# Single-residue replacements in a nanobody designed against a DUF2703 protein

The target was the DUF2703 domain-containing protein from a Micrarchaeota archaeon.

Target sequence: MAKKINIEVRYVDRDTCSRCKKTGENTEKTYRKLKSELEKLGVGVSFKTRKLPLSKLKQSNSVFINGKDLGVLLKEDGGLSVGQSTCYGCSKIMQKPCVCRTYTHKGKRYRYITESMIKEAVMKILRDRIQKMKVQIKIPKKQGKRRA

Starting nanobody (VHH) sequence, with both chains numbered sequentially: QVQLVESGGGSVQAGGSLRLSCAASGQTFITGRLGWFRQAPGKEREGVAALGFLAGKIYYADSVKGRFTVSLDNAKNTVYLQMNSLKPEDTALYYCAALVLDLLAESGVKLYDYWGQGTQVTVSA

Predicted structure:
């Protein structure tokens, strides 16, 4: 479908929330590496951040790729699950106890999104794109009916 | 590692046809581009035709459009170049080449070029 990889970090706050800060840093690093190489293959890569209202706190500390949540992209194929833990940054902002996303990846728990998770999500998208391209290119047919 | 093996070269009279094959084998990586280059004696290597898997495009040099067709056999991991209406100017060593993306490289995201050994195509007047 798209010839682009659009990467979007979503957060409620990055100043007091260390998870969102670290996710943003990791995502920007990965974006630069991906952009450098994928453009050589004719694939555009973009990066943006999106500040969320407090009403959407459940989406904070997340990365979306081509409009899809990374946690959904890697749920079955990437060994990734999304959890929650007490979040001092958002509790301070909300002035009450609250939780933020965590990520368990291949048995290890992280309070932020890693470069590895982003690379795996992009890899899944690119593999799906390659499979679609292979389906669209017709294989030369044997000419069995031409036997006279 | 990716290995590319070309076949199907040979000699043919002008107006004739040949089909080149490029069998790809090796480790599971993301193939971003797979295609054909050629080099005539005393000339620079030039791109002929390619499948841009990630860009979703098929590319042809202007000099071969309408005469050459690239296609793929998924089951055999083989790409073909069907060359019709051959001209003496098409005489060259034809190479299969792949541009492969490795996202799992520890030091970052890497692109690698792999080249076959080439197969000679000679078109006599």
């Amino acid at each position: 479908m798209a010839k682009k990889i659009n990467i979007e970090v979503r957060y409620v706050d990055r100043d007091t929330c260390s998870r969102c800060k670290k996710t943003g840093e990791n995502t920007e690093k990965t974006y630069r590496k991906l952009k450098s190489e994928l453009e050589k293959l004719g694939v555009g890569v973009s990066f943006k951040t999106r500040k969320l209202p407090l009403s959407k706190l459940k989406q904070s500390n997340s990365v979306f790729i081509n409009g899809k949540d990374l946690g959904v992209l890697l749920k079955e194929d990437g060994g990734l699950s999304v959890g929650q833990s007490t979040c001092y940054g958002c509790s301070k902002i909300m002035q009450k106890p609250c939780v933020c996303r965590t990520y368990t990846h291949k048995g290890k728990r992280y309070r932020y999104i890693t470069e590895s998770m982003i690379k795996e999500a992009v890899m899944k998208i690119l593999r799906d794109r390659i499979q679609k391209m292979k389906v669209q290119i017709k294989i030369p047919k044997k000419q069995g009916k031409r036997r006279a | 590692q990716v290995q590319l093996v070309e076949s199907g070269g040979g000699s043919v009279q002008a107006g004739g046809s040949l089909r080149l094959s490029c069998a790809a084998s090796g480790q599971t990586f993301i193939t971003g581009r797979l295609g054909w280059f050629r080099q005539a004696p005393g000339k620079e290597r030039e791109g002929v035709a390619a499948l841009g898997f990630l860009a979703g495009k098929i590319y042809y040099a202007d000099s071969v459009k309408g005469r050459f067709t690239v296609s793929l056999d998924n089951a055999k991991n083989t790409v073909y170049l069907q060359m019709n209406s051959l001209k003496p100017e098409d005489t060259a060593l034809y190479y299969c080449a792949a541009l492969v993306l490795d996202l799992l490289a520890e030091s970052g995201v890497k692109l690698y070029d792999y080249w076959g050994q080439g197969t000679q195509v000679t078109v006599s007047a």

All structures and binding outcomes were computed, and none came from measurement.

## 1. Leucine 103 to glutamine

Judged against the starting design, replacing leucine 103 with glutamine in CDR3 greatly diminished predicted binding. The leucine had rested on Val122 and Met123 of a target helix, whereas the variant could not be placed reliably on the target. A polar amide probably suited this nonpolar patch poorly. The starting design remained the running best.

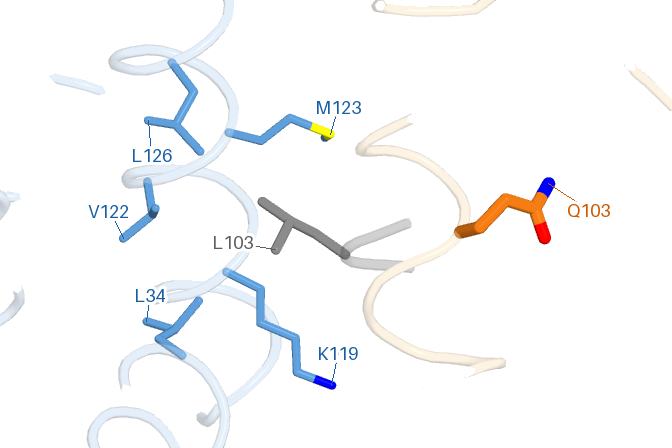
Leucine 103 (gray) to glutamine (orange), overlaid on the earlier pose, with target residues including Val122 and Met123 in blue. In every panel, a dashed line is a polar contact in that particular model; the discussion ignores those that don't recur across predictions.

## 2. Leucine 54 to isoleucine

Predicted affinity after changing leucine 54 to isoleucine in CDR2 was reduced. The isoleucine kept contact with target Val43, Leu126 and Ile130 but exchanged Leu41 for Arg129, and binder Lys57 came close to target Lys3. Either the altered branching or repulsion between the lysines may have been responsible. Leucine was retained.

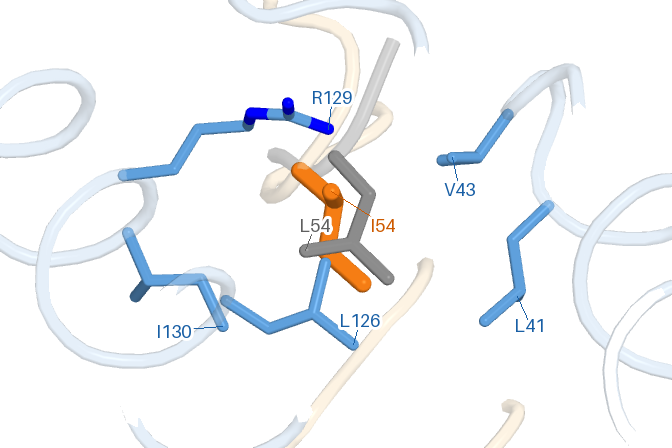
Leucine 54 to isoleucine, with target Leu41, Val43, Leu126, Arg129 and Ile130.

## 3. Leucine 99 to tyrosine

In the leucine 99 to tyrosine variant, predicted recognition of the target was improved over the running best. The contacts did not explain the gain. This CDR3 leucine had lain against target Leu41, which the tyrosine only grazed, and binder Leu54, Leu72 and Leu111 lost their packing with target Val43, Ile137 and Glu37, respectively. Tyr99 was carried forward.

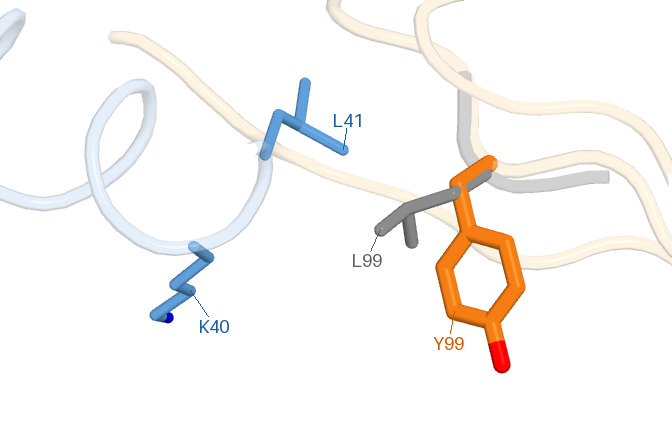
Leucine 99 to tyrosine, with target Lys40 and Leu41.

## 4. Leucine 51 to threonine

Modeling suggested that changing leucine 51 to threonine in CDR2 loosened binding sharply relative to the running best. The leucine had met Ile137 in a target loop, and without it no dependable binding arrangement emerged. Threonine, being shorter and more polar, presumably could not sustain that hydrophobic contact. The replacement was dropped.

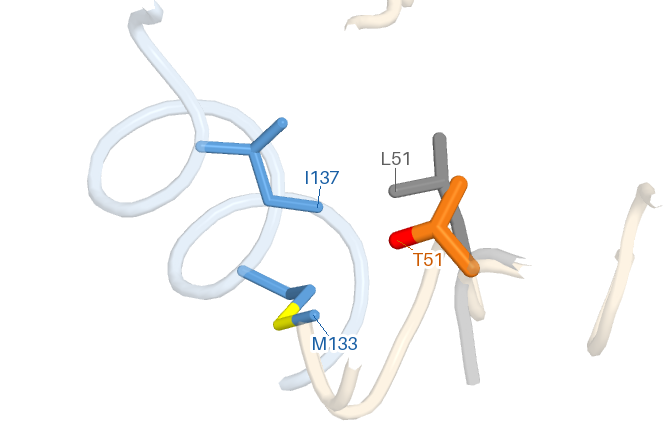
Leucine 51 to threonine, overlaid on the earlier pose, with target Met133 and Ile137.

## 5. Phenylalanine 29 to aspartate

Judged against the running best, replacing phenylalanine 29 with aspartate in CDR1 improved predicted binding. The aromatic ring had only brushed target Arg127, whereas the aspartate formed a salt bridge with it. Exchanging a little-used hydrophobic group for a complementary charge likely accounted for the gain. Asp29 joined Tyr99 in the running best.

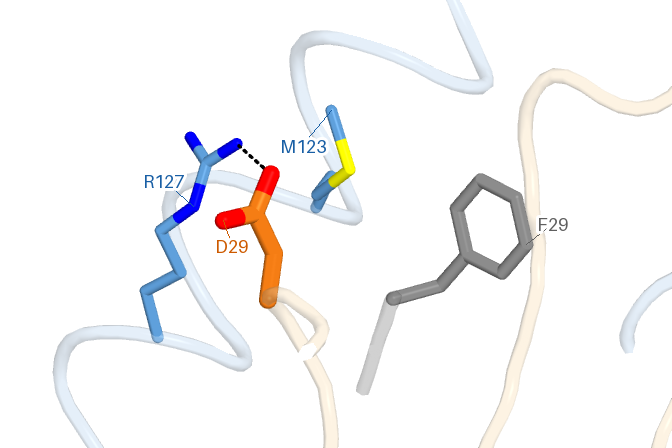
Phenylalanine 29 to aspartate, with target Met123 and Arg127.

## 6. Phenylalanine 53 to isoleucine

Computed affinity after changing phenylalanine 53 to isoleucine in CDR2 was essentially unchanged. In the running best the ring spanned target Ile130, Met133 and Lys134, while isoleucine reached only Ile130. The ring's wider reach therefore seemed to add little over a smaller hydrophobic side chain. Phe53 stayed.

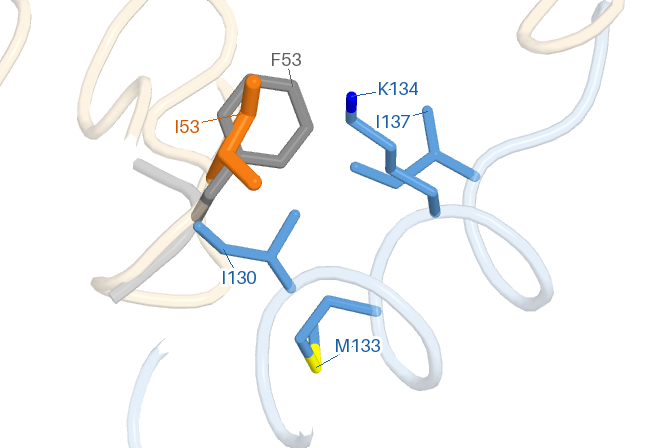
Phenylalanine 53 to isoleucine, with target Ile130, Met133, Lys134 and Ile137.

## 7. Alanine 55 to threonine

In the alanine 55 to threonine variant, predicted recognition was about equal to that of the running best. Either side chain at this CDR2 position sat against Gly42 in a target loop. Binder Leu54 gained contact with target Leu41 while binder Phe53 lost target Met133, shifts that may have offset each other. Alanine was kept.

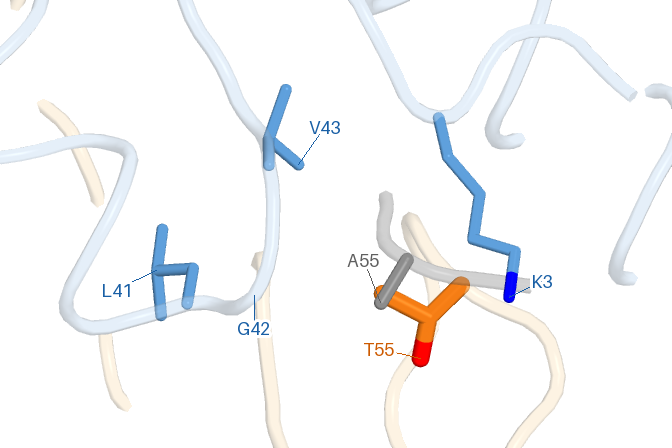
Alanine 55 to threonine, with target Lys3, Leu41, Gly42 and Val43.

## 8. Alanine 55 to glycine

The modeled complex suggested that changing alanine 55 to glycine loosened binding relative to the running best. Packing against target Gly42 gave way to glancing contact with Lys3, Leu41 and Gly42. Since threonine had been tolerated, the position appeared to need at least a small side chain, either to meet the target loop or to restrain the CDR2 backbone. Glycine was not adopted.

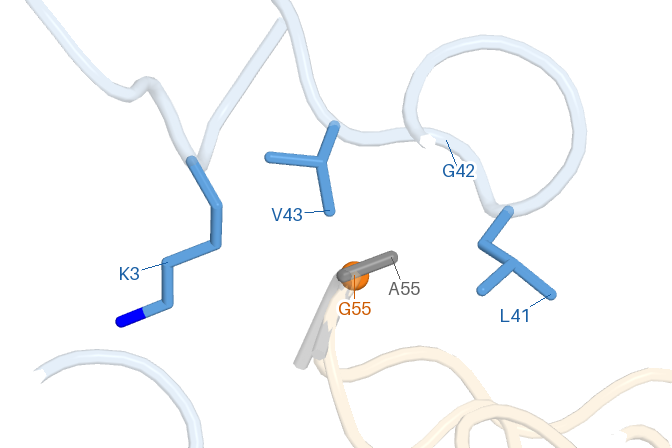
Alanine 55 to glycine, with target Lys3, Leu41, Gly42 and Val43.

## 9. Leucine 54 to serine

Compared with the running best, replacing leucine 54 with serine greatly diminished predicted binding. The CDR2 leucine had been seated on target Leu126 and Ile130, and the variant yielded no well-defined complex. Together with the milder loss for isoleucine, this implied that nonpolar bulk mattered most here and its exact shape came second. Leu54 remained.

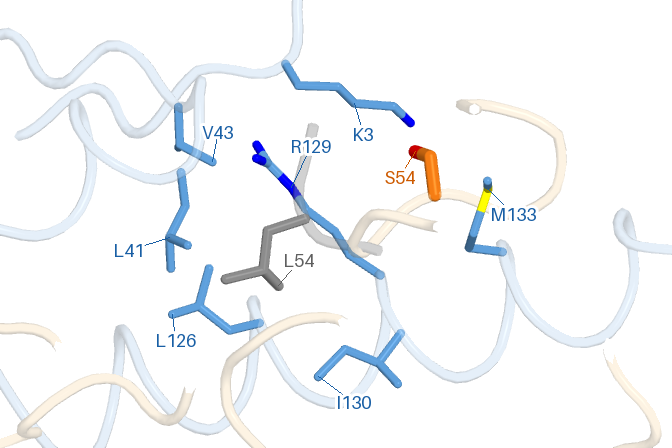
Leucine 54 to serine, overlaid on the earlier pose, with target residues including Val43, Leu126 and Ile130.

## 10. Leucine 103 to glycine

Expected affinity after changing leucine 103 to glycine in CDR3 was reduced. A backbone hydrogen bond to target Lys119 took the place of packing on Val122 and Met123. Among other shifts, binder Leu104 lost target Met123, and binder Val109 moved from target Lys33 to Lys119 and Met123. This partial compensation may explain why glycine was less damaging than glutamine had been. Leucine was retained.

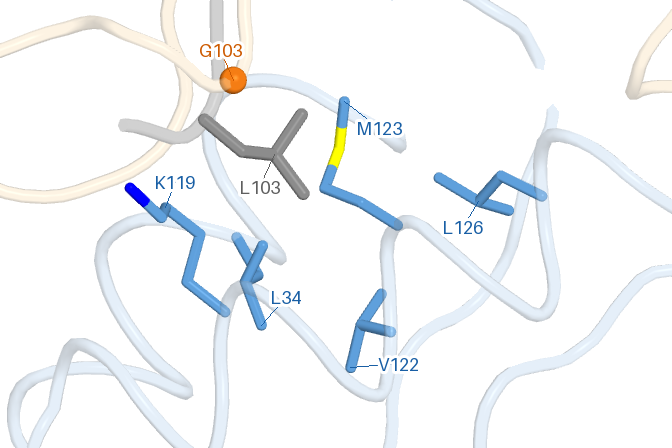
Leucine 103 to glycine, with target residues including Lys119, Val122 and Met123.

## 11. Tyrosine 59 to serine

In the tyrosine 59 to serine variant, computed recognition roughly matched that of the running best. Neither residue at this CDR2 position touched the target consistently, which probably explained the tolerance. Neighboring Ile58 picked up a contact with target Ile137 without evident benefit, and the replacement was not kept.

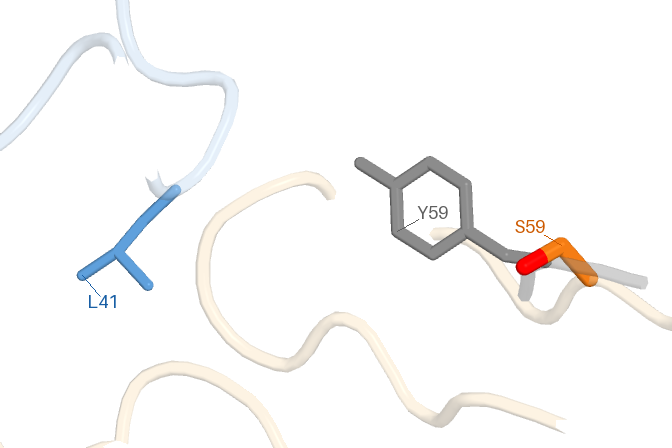
Tyrosine 59 to serine, with target Leu41.

## 12. Leucine 101 to phenylalanine

The modeled complex indicated that changing leucine 101 to phenylalanine in CDR3 loosened binding versus the running best. The side chain's contact switched from target Leu38 to Leu41. New contacts arose elsewhere, including a backbone hydrogen bond from binder Thr28 to target Lys134, but binder Ile30 lost target Leu126 and Ile130, and binder Leu104 lost target Met123. The larger ring may have shifted the nanobody against that helix. Leu101 stayed.

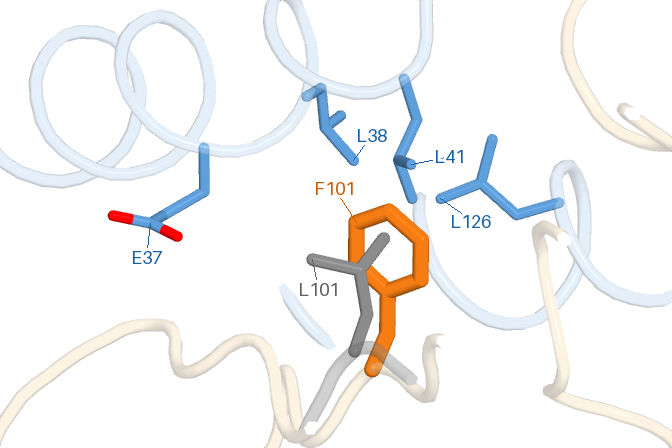
Leucine 101 to phenylalanine, with target Glu37, Leu38, Leu41 and Leu126.

## 13. Isoleucine 30 to leucine

Judged against the running best, replacing isoleucine 30 with leucine in CDR1 improved predicted binding. Leucine kept target Met123, Leu126 and Arg127 but gave up Ile130, and binder Leu54 gained target Arg129. Because the two residues are isomers, the benefit plausibly came from shape, with the branch point farther from the backbone. Leu30 was carried forward with Asp29 and Tyr99.

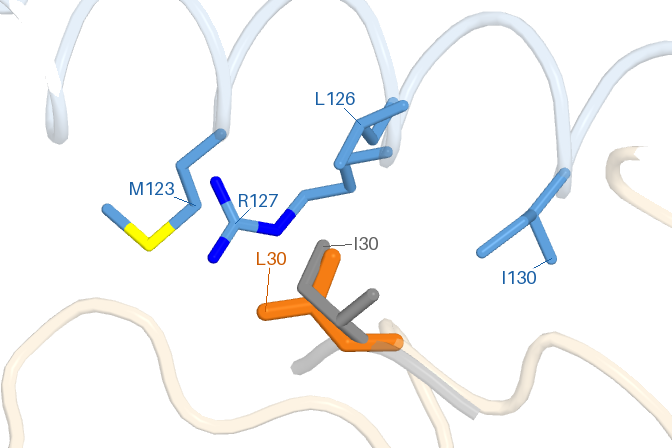
Isoleucine 30 to leucine, with target Met123, Leu126, Arg127 and Ile130.

## 14. Leucine 30 to valine

Predicted affinity after changing leucine 30 to valine was greatly reduced. Valine still met target Met123 and Arg127, but neither it nor binder Leu103 packed against Leu126. Binder Leu104 slid from target Met123 to Lys119 and Glu120, and binder Leu111 lost its backbone hydrogen bond to target Glu37. Valine, branched like isoleucine but shorter, probably underfilled the site. The running best kept Leu30.

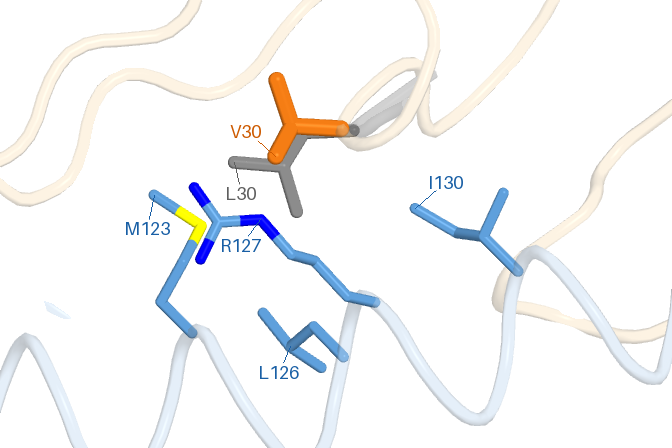
Leucine 30 to valine, with target Met123, Leu126, Arg127 and Ile130.

## 15. Lysine 110 to arginine

In the lysine 110 to arginine variant, predicted recognition was on a par with that of the running best. Both side chains at this CDR3 position only skimmed target Glu37, and neither formed a salt bridge despite the opposite charge. The position appeared peripheral, and lysine was left in place.

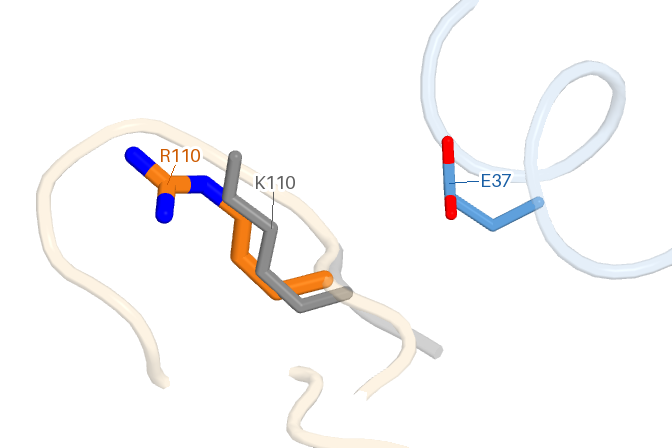
Lysine 110 to arginine, with target Glu37.

## 16. Threonine 31 to asparagine

The modeled complex suggested that changing threonine 31 to asparagine in CDR1 loosened binding severely versus the running best. Each residue made only marginal contact with target Ile130. However, binder Asp29 lost its packing and salt bridge with target Arg127, and binder Leu30 lost target Met123, while binder Leu103 gained a backbone hydrogen bond to target Lys119. Threonine may have held CDR1 in a shape that positioned its neighbors, and it was retained.

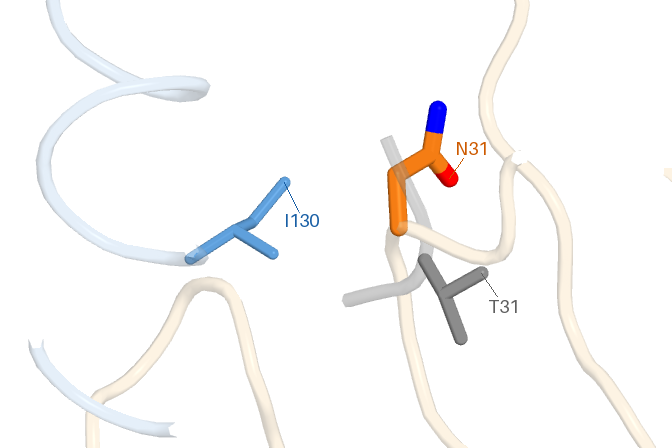
Threonine 31 to asparagine, with target Ile130.

## 17. Glycine 108 to leucine

Compared with the running best, replacing glycine 108 with leucine in CDR3 diminished predicted binding. Glycine had lightly touched target Lys33 and Lys119, and leucine merely grazed Lys119. Binder Val109 gained target Lys119 and Met123, but binder Leu103 lost target Leu34 and Val122, and binder Leu30 lost target Met123. Added bulk or reduced backbone freedom probably reshaped the loop. The variant was set aside.

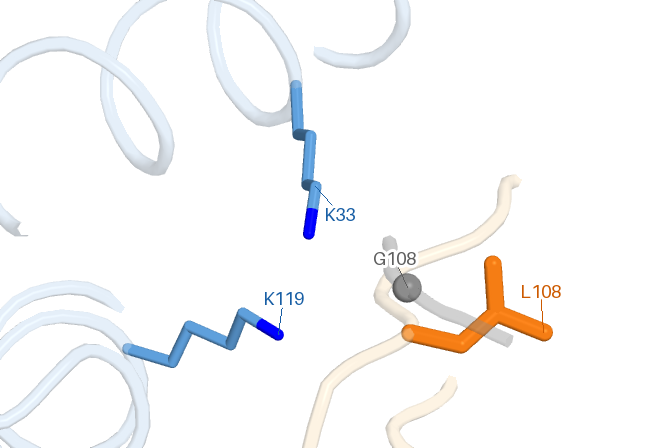
Glycine 108 to leucine, with target Lys33 and Lys119.

## Final design and target preferences

The best design overall combined phenylalanine 29 to aspartate, isoleucine 30 to leucine and leucine 99 to tyrosine. It was predicted to bind far better than the starting design, with a confidently modeled interface.

Final sequence: QVQLVESGGGSVQAGGSLRLSCAASGQTDLTGRLGWFRQAPGKEREGVAALGFLAGKIYYADSVKGRFTVSLDNAKNTVYLQMNSLKPEDTALYYCAAYVLDLLAESGVKLYDYWGQGTQVTVSA

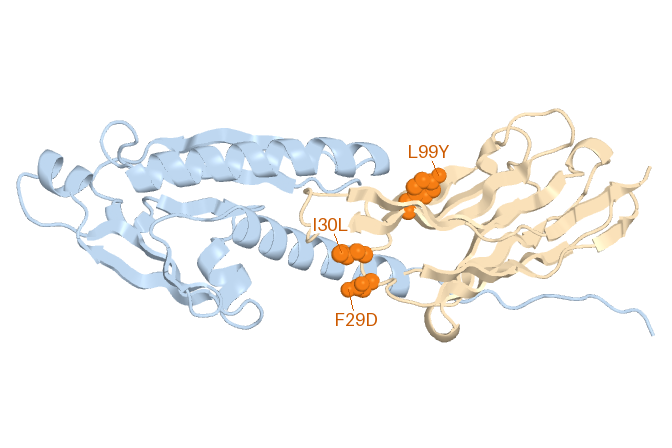
The final complex, with the target in pale blue, the binder in pale orange and the replaced side chains as orange spheres.

The predictions favored a binder that covered the target's hydrophobic helical surface, formed by Leu34, Leu38, Leu41, Val122, Met123, Leu126 and Ile130, with aliphatic side chains. Leucine was the best residue tried at binder positions 30, 54, 101 and 103, and also at position 51, which met Ile137 in a target loop. Aspartate was favored at binder position 29, opposite target Arg127, and tyrosine at 99 for reasons the contacts did not reveal. Binder position 55 accepted alanine or threonine, and positions 53, 59 and 110 tolerated the replacement tried at each.

On the binder, the predictions disfavored polar residues at 51, 54 and 103, glycine at 55 and 103, beta-branched residues at 30 and 54, and phenylalanine at 101. They also favored keeping Thr31 and Gly108, which hardly met the target themselves but appeared to support the loop residues that did.